Side-chain swaps in a minibinder against thioredoxin-dependent peroxiredoxin

The target is thioredoxin-dependent peroxiredoxin: MLKEGDTAPDFSTRDTDGNPVRLSDLRGQKVVLYFYPKDDTPGCTIEACAFRDAHSVYEERGIKVLGISLDDGSSHQAFTSKYNLPFTLLSDTDHSVSDAYGVYGEQTWGDKKFMGVARKTFLIDEDGRIKKVFDKVNVEAHADDVLAAF

The starting binder is: KIKISKKNLIIARKLLKELIKLLRTGKPGGEKYEKIAFKLIQIVVEDNYPDESGEEATQITDSIIESGLVEKYAKLLISNPEEAFNKFLNY

All structures and binding outcomes below come from computation, and none has been measured.

Step 1. Ser63→Phe, in binder helix 3, replaces a serine resting against target Trp109. With this swap installed, the design is predicted to bind less well than the start, which remains the baseline. No reliable complex emerges, perhaps because a phenyl ring is too bulky for the space beside the tryptophan.

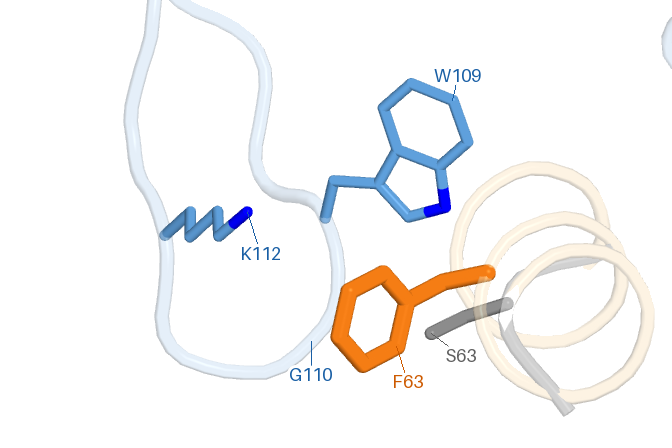
Ser63→Phe, with the old side chain in gray, the new one in orange, and target Trp109, Gly110 and Lys112 in blue. Throughout, dashed lines are the polar contacts of just the one model drawn; the discussion ignores those that don't recur across predictions.

Step 2. Glu55→Asn removes a helix 3 carboxylate that lies against target Arg119 in a salt bridge. Relative to the baseline, predicted binding is about unchanged, and Glu55 stays. The asparagine hydrogen-bonds to the backbone of target Arg119, Asp135 and Val137, which may compensate for the lost charge pair.

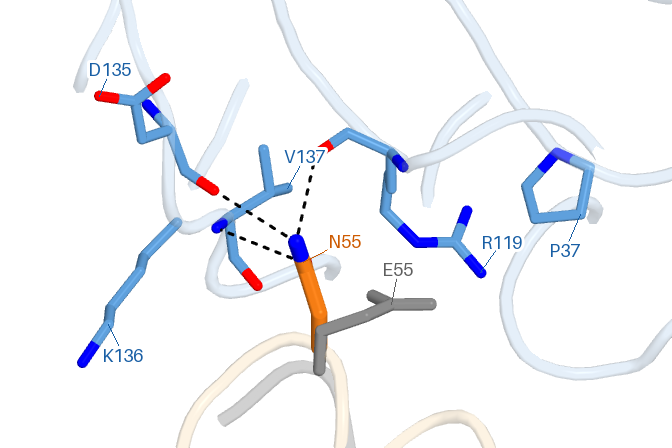
Glu55→Asn beside target Arg119, Asp135 and Val137.

Step 3. Glu31→Gln neutralizes a helix 2 residue that touches target Cys49, forms a salt bridge with Arg52 and sits near the like-charged Asp53. For this variant, computed binding strength shrinks. Its placement is uncertain, but the result suggests that attraction to Arg52 outweighs any repulsion from Asp53.

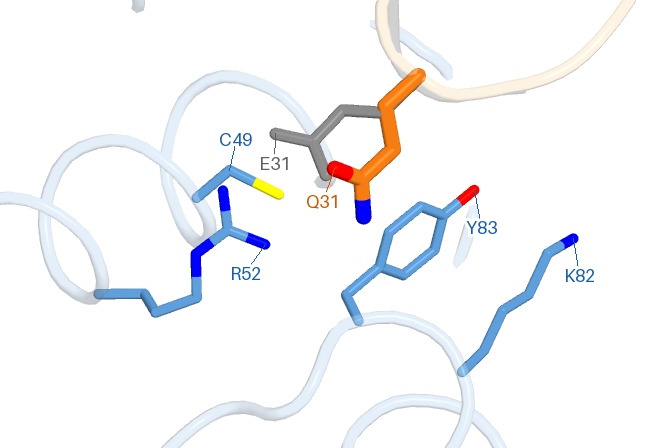
Glu31→Gln laid onto the baseline pose, near target Cys49, Arg52 and Tyr83.

Step 4. Ile65→Val trims a helix 3 side chain in contact with target Pro42. The predicted consequence for complex formation is a loss. No dependable pose results; valine, one carbon smaller, may fall short of the proline ring.

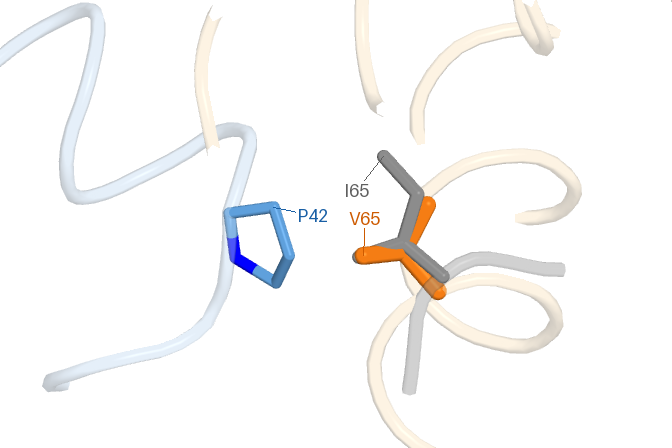
Ile65→Val next to target Pro42.

Step 5. Gln59→Ala truncates a helix 3 residue that only grazes target Gln107, Thr108 and Trp109. With alanine installed, the design is expected to be an inferior binder. Its bound position is unresolved, and the glutamine's faint contacts do not readily explain the cost.

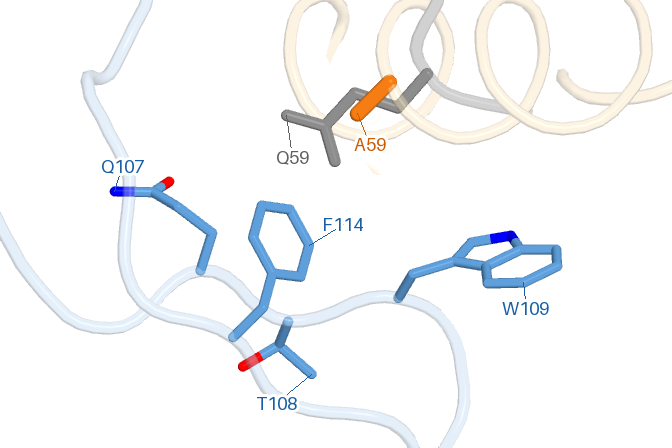
Gln59→Ala with target Gln107, Thr108 and Trp109.

Step 6. Glu66→Arg reverses the charge of a helix 3 residue lying against target Pro42. Compared with the baseline, modelled binding deteriorates. The variant cannot be placed reliably, so either the added length or the positive charge could be responsible.

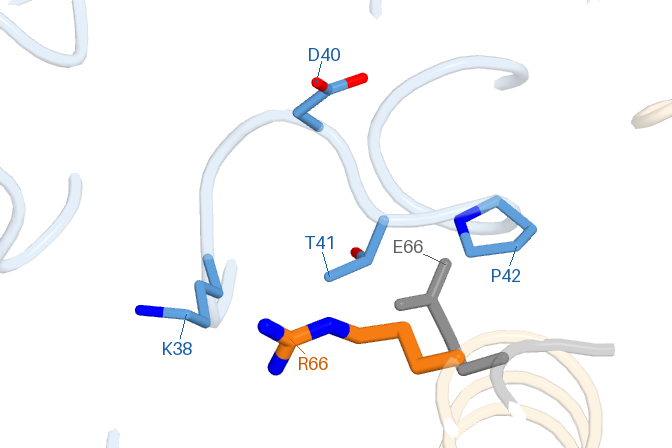
Glu66→Arg near target Lys38, Asp40 and Pro42.

Step 7. Phe38→Arg replaces a helix 2 ring nestled against target Pro42, Gly43, Ile46 and Val139. For the arginine variant, predicted binding strength falls. No trustworthy complex is obtained, probably because this nonpolar patch offers a charged group little in return for shedding its water.

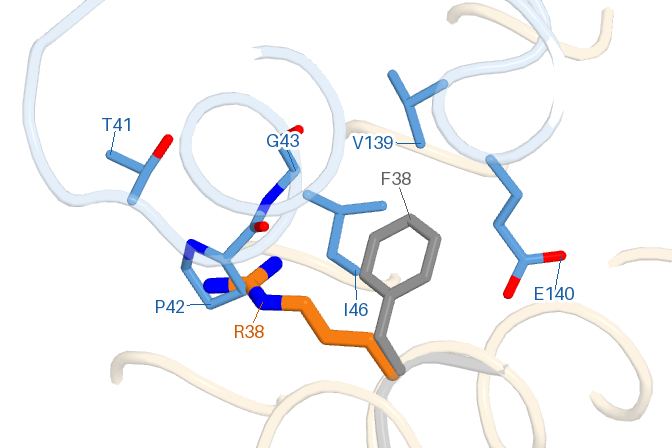
Phe38→Arg laid onto the baseline pose, among target Pro42, Gly43, Ile46 and Val139.

Step 8. Phe38→Leu offers the same target patch a smaller hydrophobic side chain. The computed effect on complex formation is a loss. The pose is again uncertain, and hydrophobicity alone seems insufficient without the breadth of the ring.

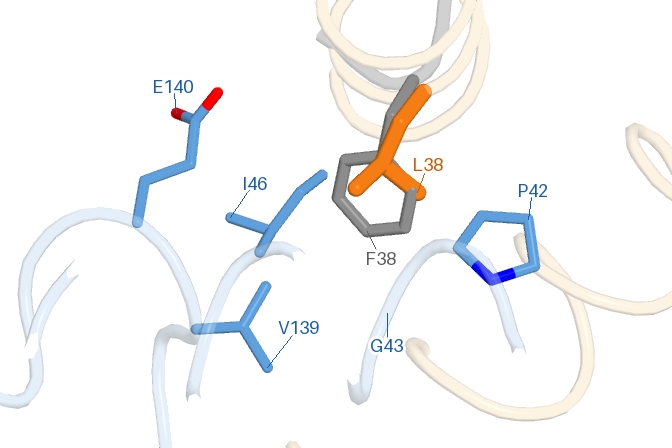
Phe38→Leu laid onto the baseline pose, with target Pro42, Ile46 and Val139.

Step 9. Thr58→Asp adds a charge to helix 3 where threonine just brushes target Gly43 and Arg119. With aspartate installed, the binder is predicted to be inferior. No clear binding mode emerges. Despite the nearby arginine, the carboxylate may be partly buried without reaching a partner.

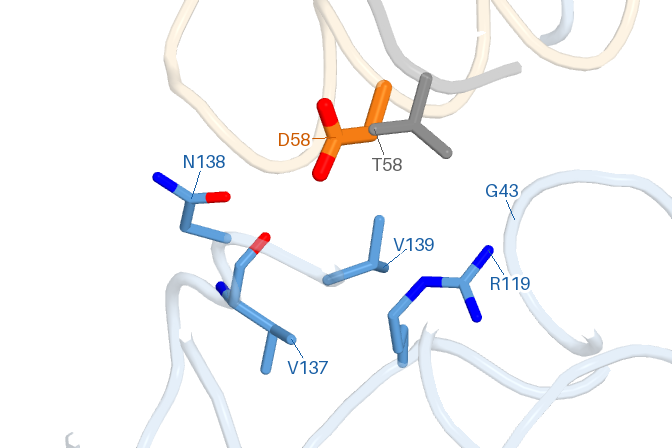
Thr58→Asp near target Gly43, Arg119 and Val139.

Step 10. Gly54→Asp puts a side chain on a helix 3 position with no steady target contact. Relative to the baseline, predicted binding improves, and the swap is carried forward. Asp54 only skims target Val137 and Asn138. Elsewhere, binder Lys35 now meets target Ile46, and binder Gln59 takes over from Ser63 against target Trp109. Replacing a flexible glycine may steady the helix and adjust how it sits.

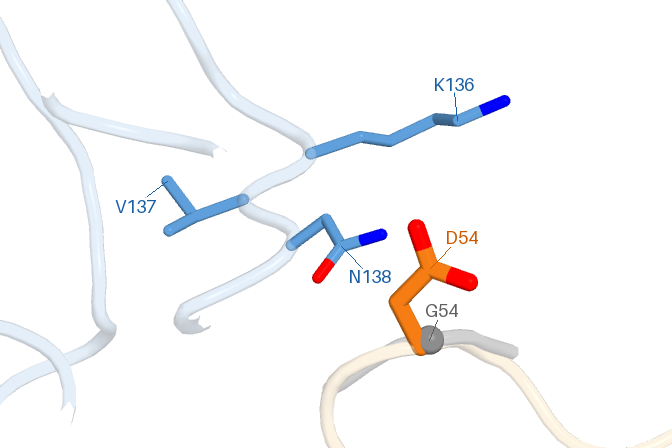
Gly54→Asp beside target Lys136, Val137 and Asn138.

Step 11. Glu34→Leu replaces a helix 2 residue that hydrogen-bonds to target Tyr83. For this variant, computed binding strength grows greatly, and it becomes the baseline. Leu34 settles against target Pro42 and Thr45, while binder Ser63 regains contact with target Trp109. Burying nonpolar surface one helical turn from binder Phe38 is probably worth more than the hydrogen bond.

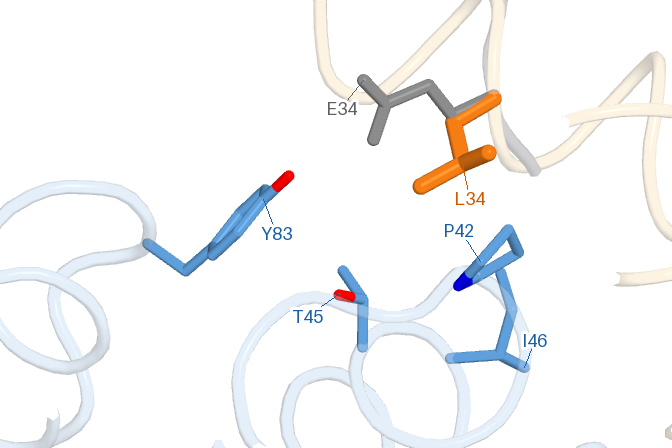
Glu34→Leu with target Pro42, Thr45 and Tyr83.

Step 12. Ile60→Lys changes a helix 3 residue that has no lasting contact with the target. The predicted consequence for complex formation is a gain, and the swap joins the baseline. Lys60 also stays clear of the target, so contacts do not explain the result. Lysine may simply suit an exposed position better.

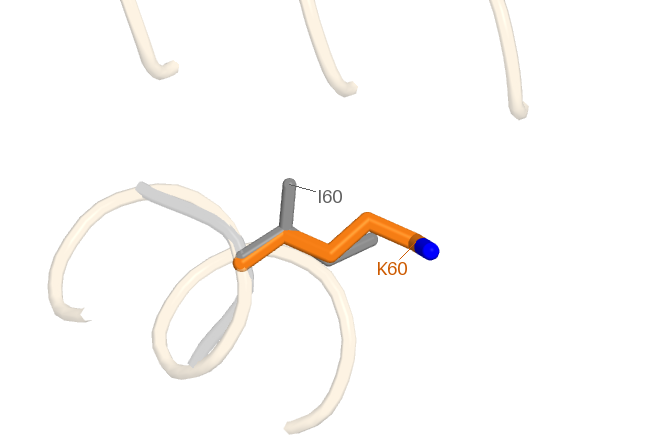
Ile60→Lys, with no target residue close enough to be drawn.

Step 13. Phe38→Leu is now applied to the updated baseline, where the ring touches target Pro42, Gly43, Ile46, Val139 and Glu140. With leucine installed, the design is expected to be a far inferior binder. Leu38 reaches only Pro42. Binder Lys35 also leaves target Arg52 and loses a salt bridge to target Asp53, and binder Glu66 parts from Pro42. The ring thus appears both to cover the patch and to hold other contacts in place.

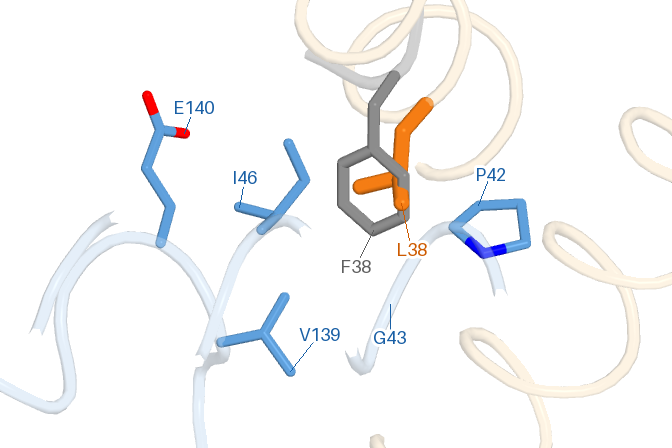
Phe38→Leu facing target Pro42, Gly43, Ile46, Val139 and Glu140.

Step 14. Asp62→His alters a helix 3 residue that rests on target Pro42 and hydrogen-bonds to the backbone of Gly43. Against the baseline, modelled binding deteriorates sharply. No reliable pose is found. A short carboxylate suits the free backbone NH groups at the start of a target helix, and histidine probably cannot reproduce that fit.

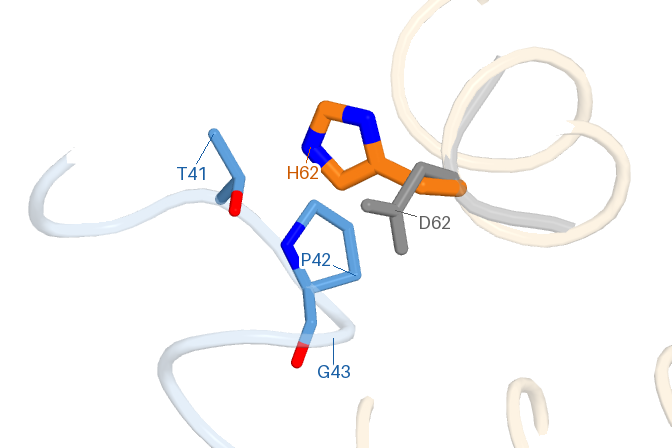
Asp62→His laid onto the baseline pose, by target Thr41, Pro42 and Gly43.

Step 15. Gln59→Asn shortens the binder side chain that now lies against target Trp109. For this variant, predicted binding strength shrinks greatly. Asn59 keeps that contact and hydrogen-bonds to the backbone of target Thr108, and binder Asp62 also reaches Trp109. However, packing is lost between binder Phe38 and target Glu140, and between binder Glu55 and target Arg119. The shorter amide may draw the binder toward Trp109 at the expense of the wider fit.

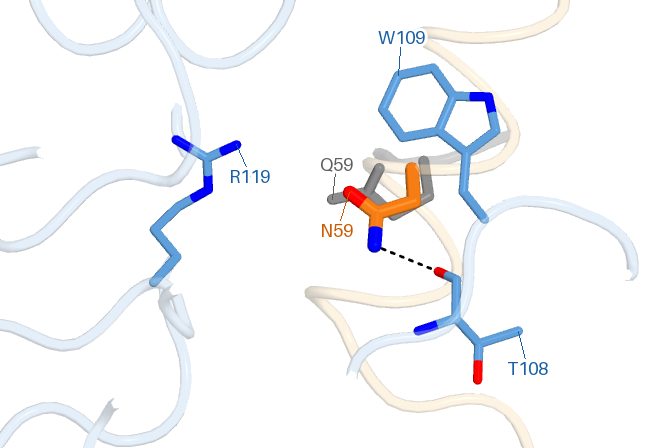
Gln59→Asn with target Thr108, Trp109 and Arg119.

Step 16. Asp62→Tyr substitutes a large ring for the carboxylate that engages target Pro42 and the Gly43 backbone. The computed effect on complex formation is a large loss. As with histidine, the bound arrangement is uncertain, consistent with a site that needs a small, charged hydrogen-bond acceptor.

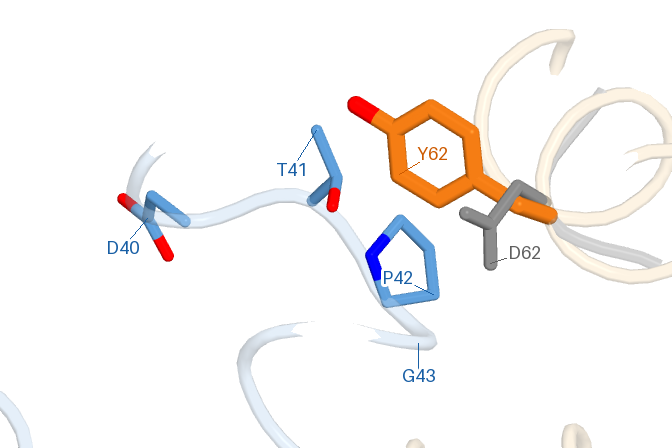
Asp62→Tyr laid onto the baseline pose, by target Asp40, Pro42 and Gly43.

Step 17. Glu31→Ser cuts back the binder residue that pairs with target Arg52 and now lies against both Cys49 and Tyr83. With serine installed, the binder is predicted to be far inferior. Ser31 scarcely reaches Arg52, and binder Lys35 loses its salt bridge to target Asp53, although binder Leu34 gains contact with target Ile46. Together with the glutamine result, this suggests a need for negative charge within reach of Arg52.

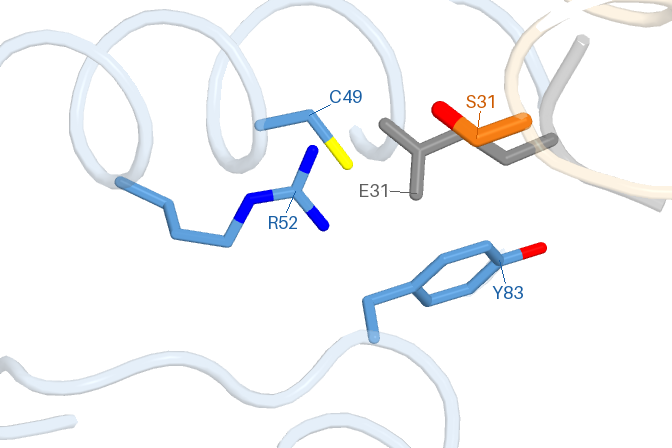
Glu31→Ser near target Cys49, Arg52 and Tyr83.

Step 18. Glu55→Gln neutralizes the binder residue that lies along target Arg119 and forms a salt bridge with it. Relative to the baseline, predicted binding deteriorates severely. Gln55 makes only glancing contact with target Gln107, Val117, Ala118 and Arg119, and binder Phe38 separates from target Glu140. Glutamine seems to lose the charge pair without the backbone bonds that asparagine gains, though the two swaps are made on different baselines.

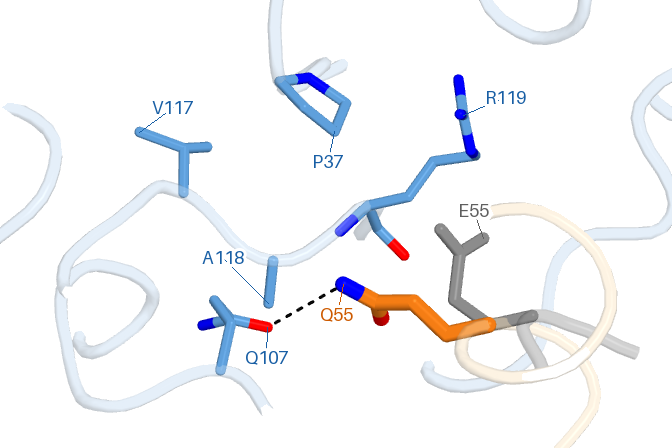
Glu55→Gln beside target Gln107, Val117, Ala118 and Arg119.

The best design of the series carries Gly54→Asp, Glu34→Leu and Ile60→Lys. It is predicted to bind far better than the start, with a confidently modelled interface. Its sequence is: KIKISKKNLIIARKLLKELIKLLRTGKPGGEKYLKIAFKLIQIVVEDNYPDESDEEATQKTDSIIESGLVEKYAKLLISNPEEAFNKFLNY

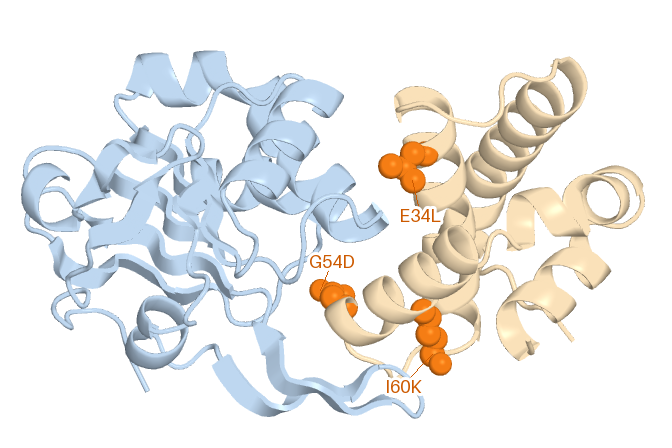
The final complex, with the target in pale blue, the binder in pale orange and the side chains that differ from the start as orange spheres.

The predictions favor a binder that covers the nonpolar surface around target Pro42 with an aromatic ring at position 38, leucine at 34 and isoleucine at 65, flanked by Glu66. Around this core they favor acidic anchors: binder Glu31 for target Arg52, Glu55 for target Arg119, and a compact Asp62 for the backbone of target Gly43. Binder Gln59 lies against target Trp109, while binder Lys35 and Lys39, neither of which is varied, meet target Asp53 and Glu140 respectively. Binder Asp54 and Lys60 are preferred despite little or no direct contact.

The changes to avoid, by these predictions, are shrinking the side chains at 38, 59 or 65, placing rings at 62 or 63, and introducing arginine at 38 or 66 or aspartate at 58. Neutralizing an acidic anchor is also disfavored, the one tolerated case being asparagine at 55, which bonds to the target backbone instead.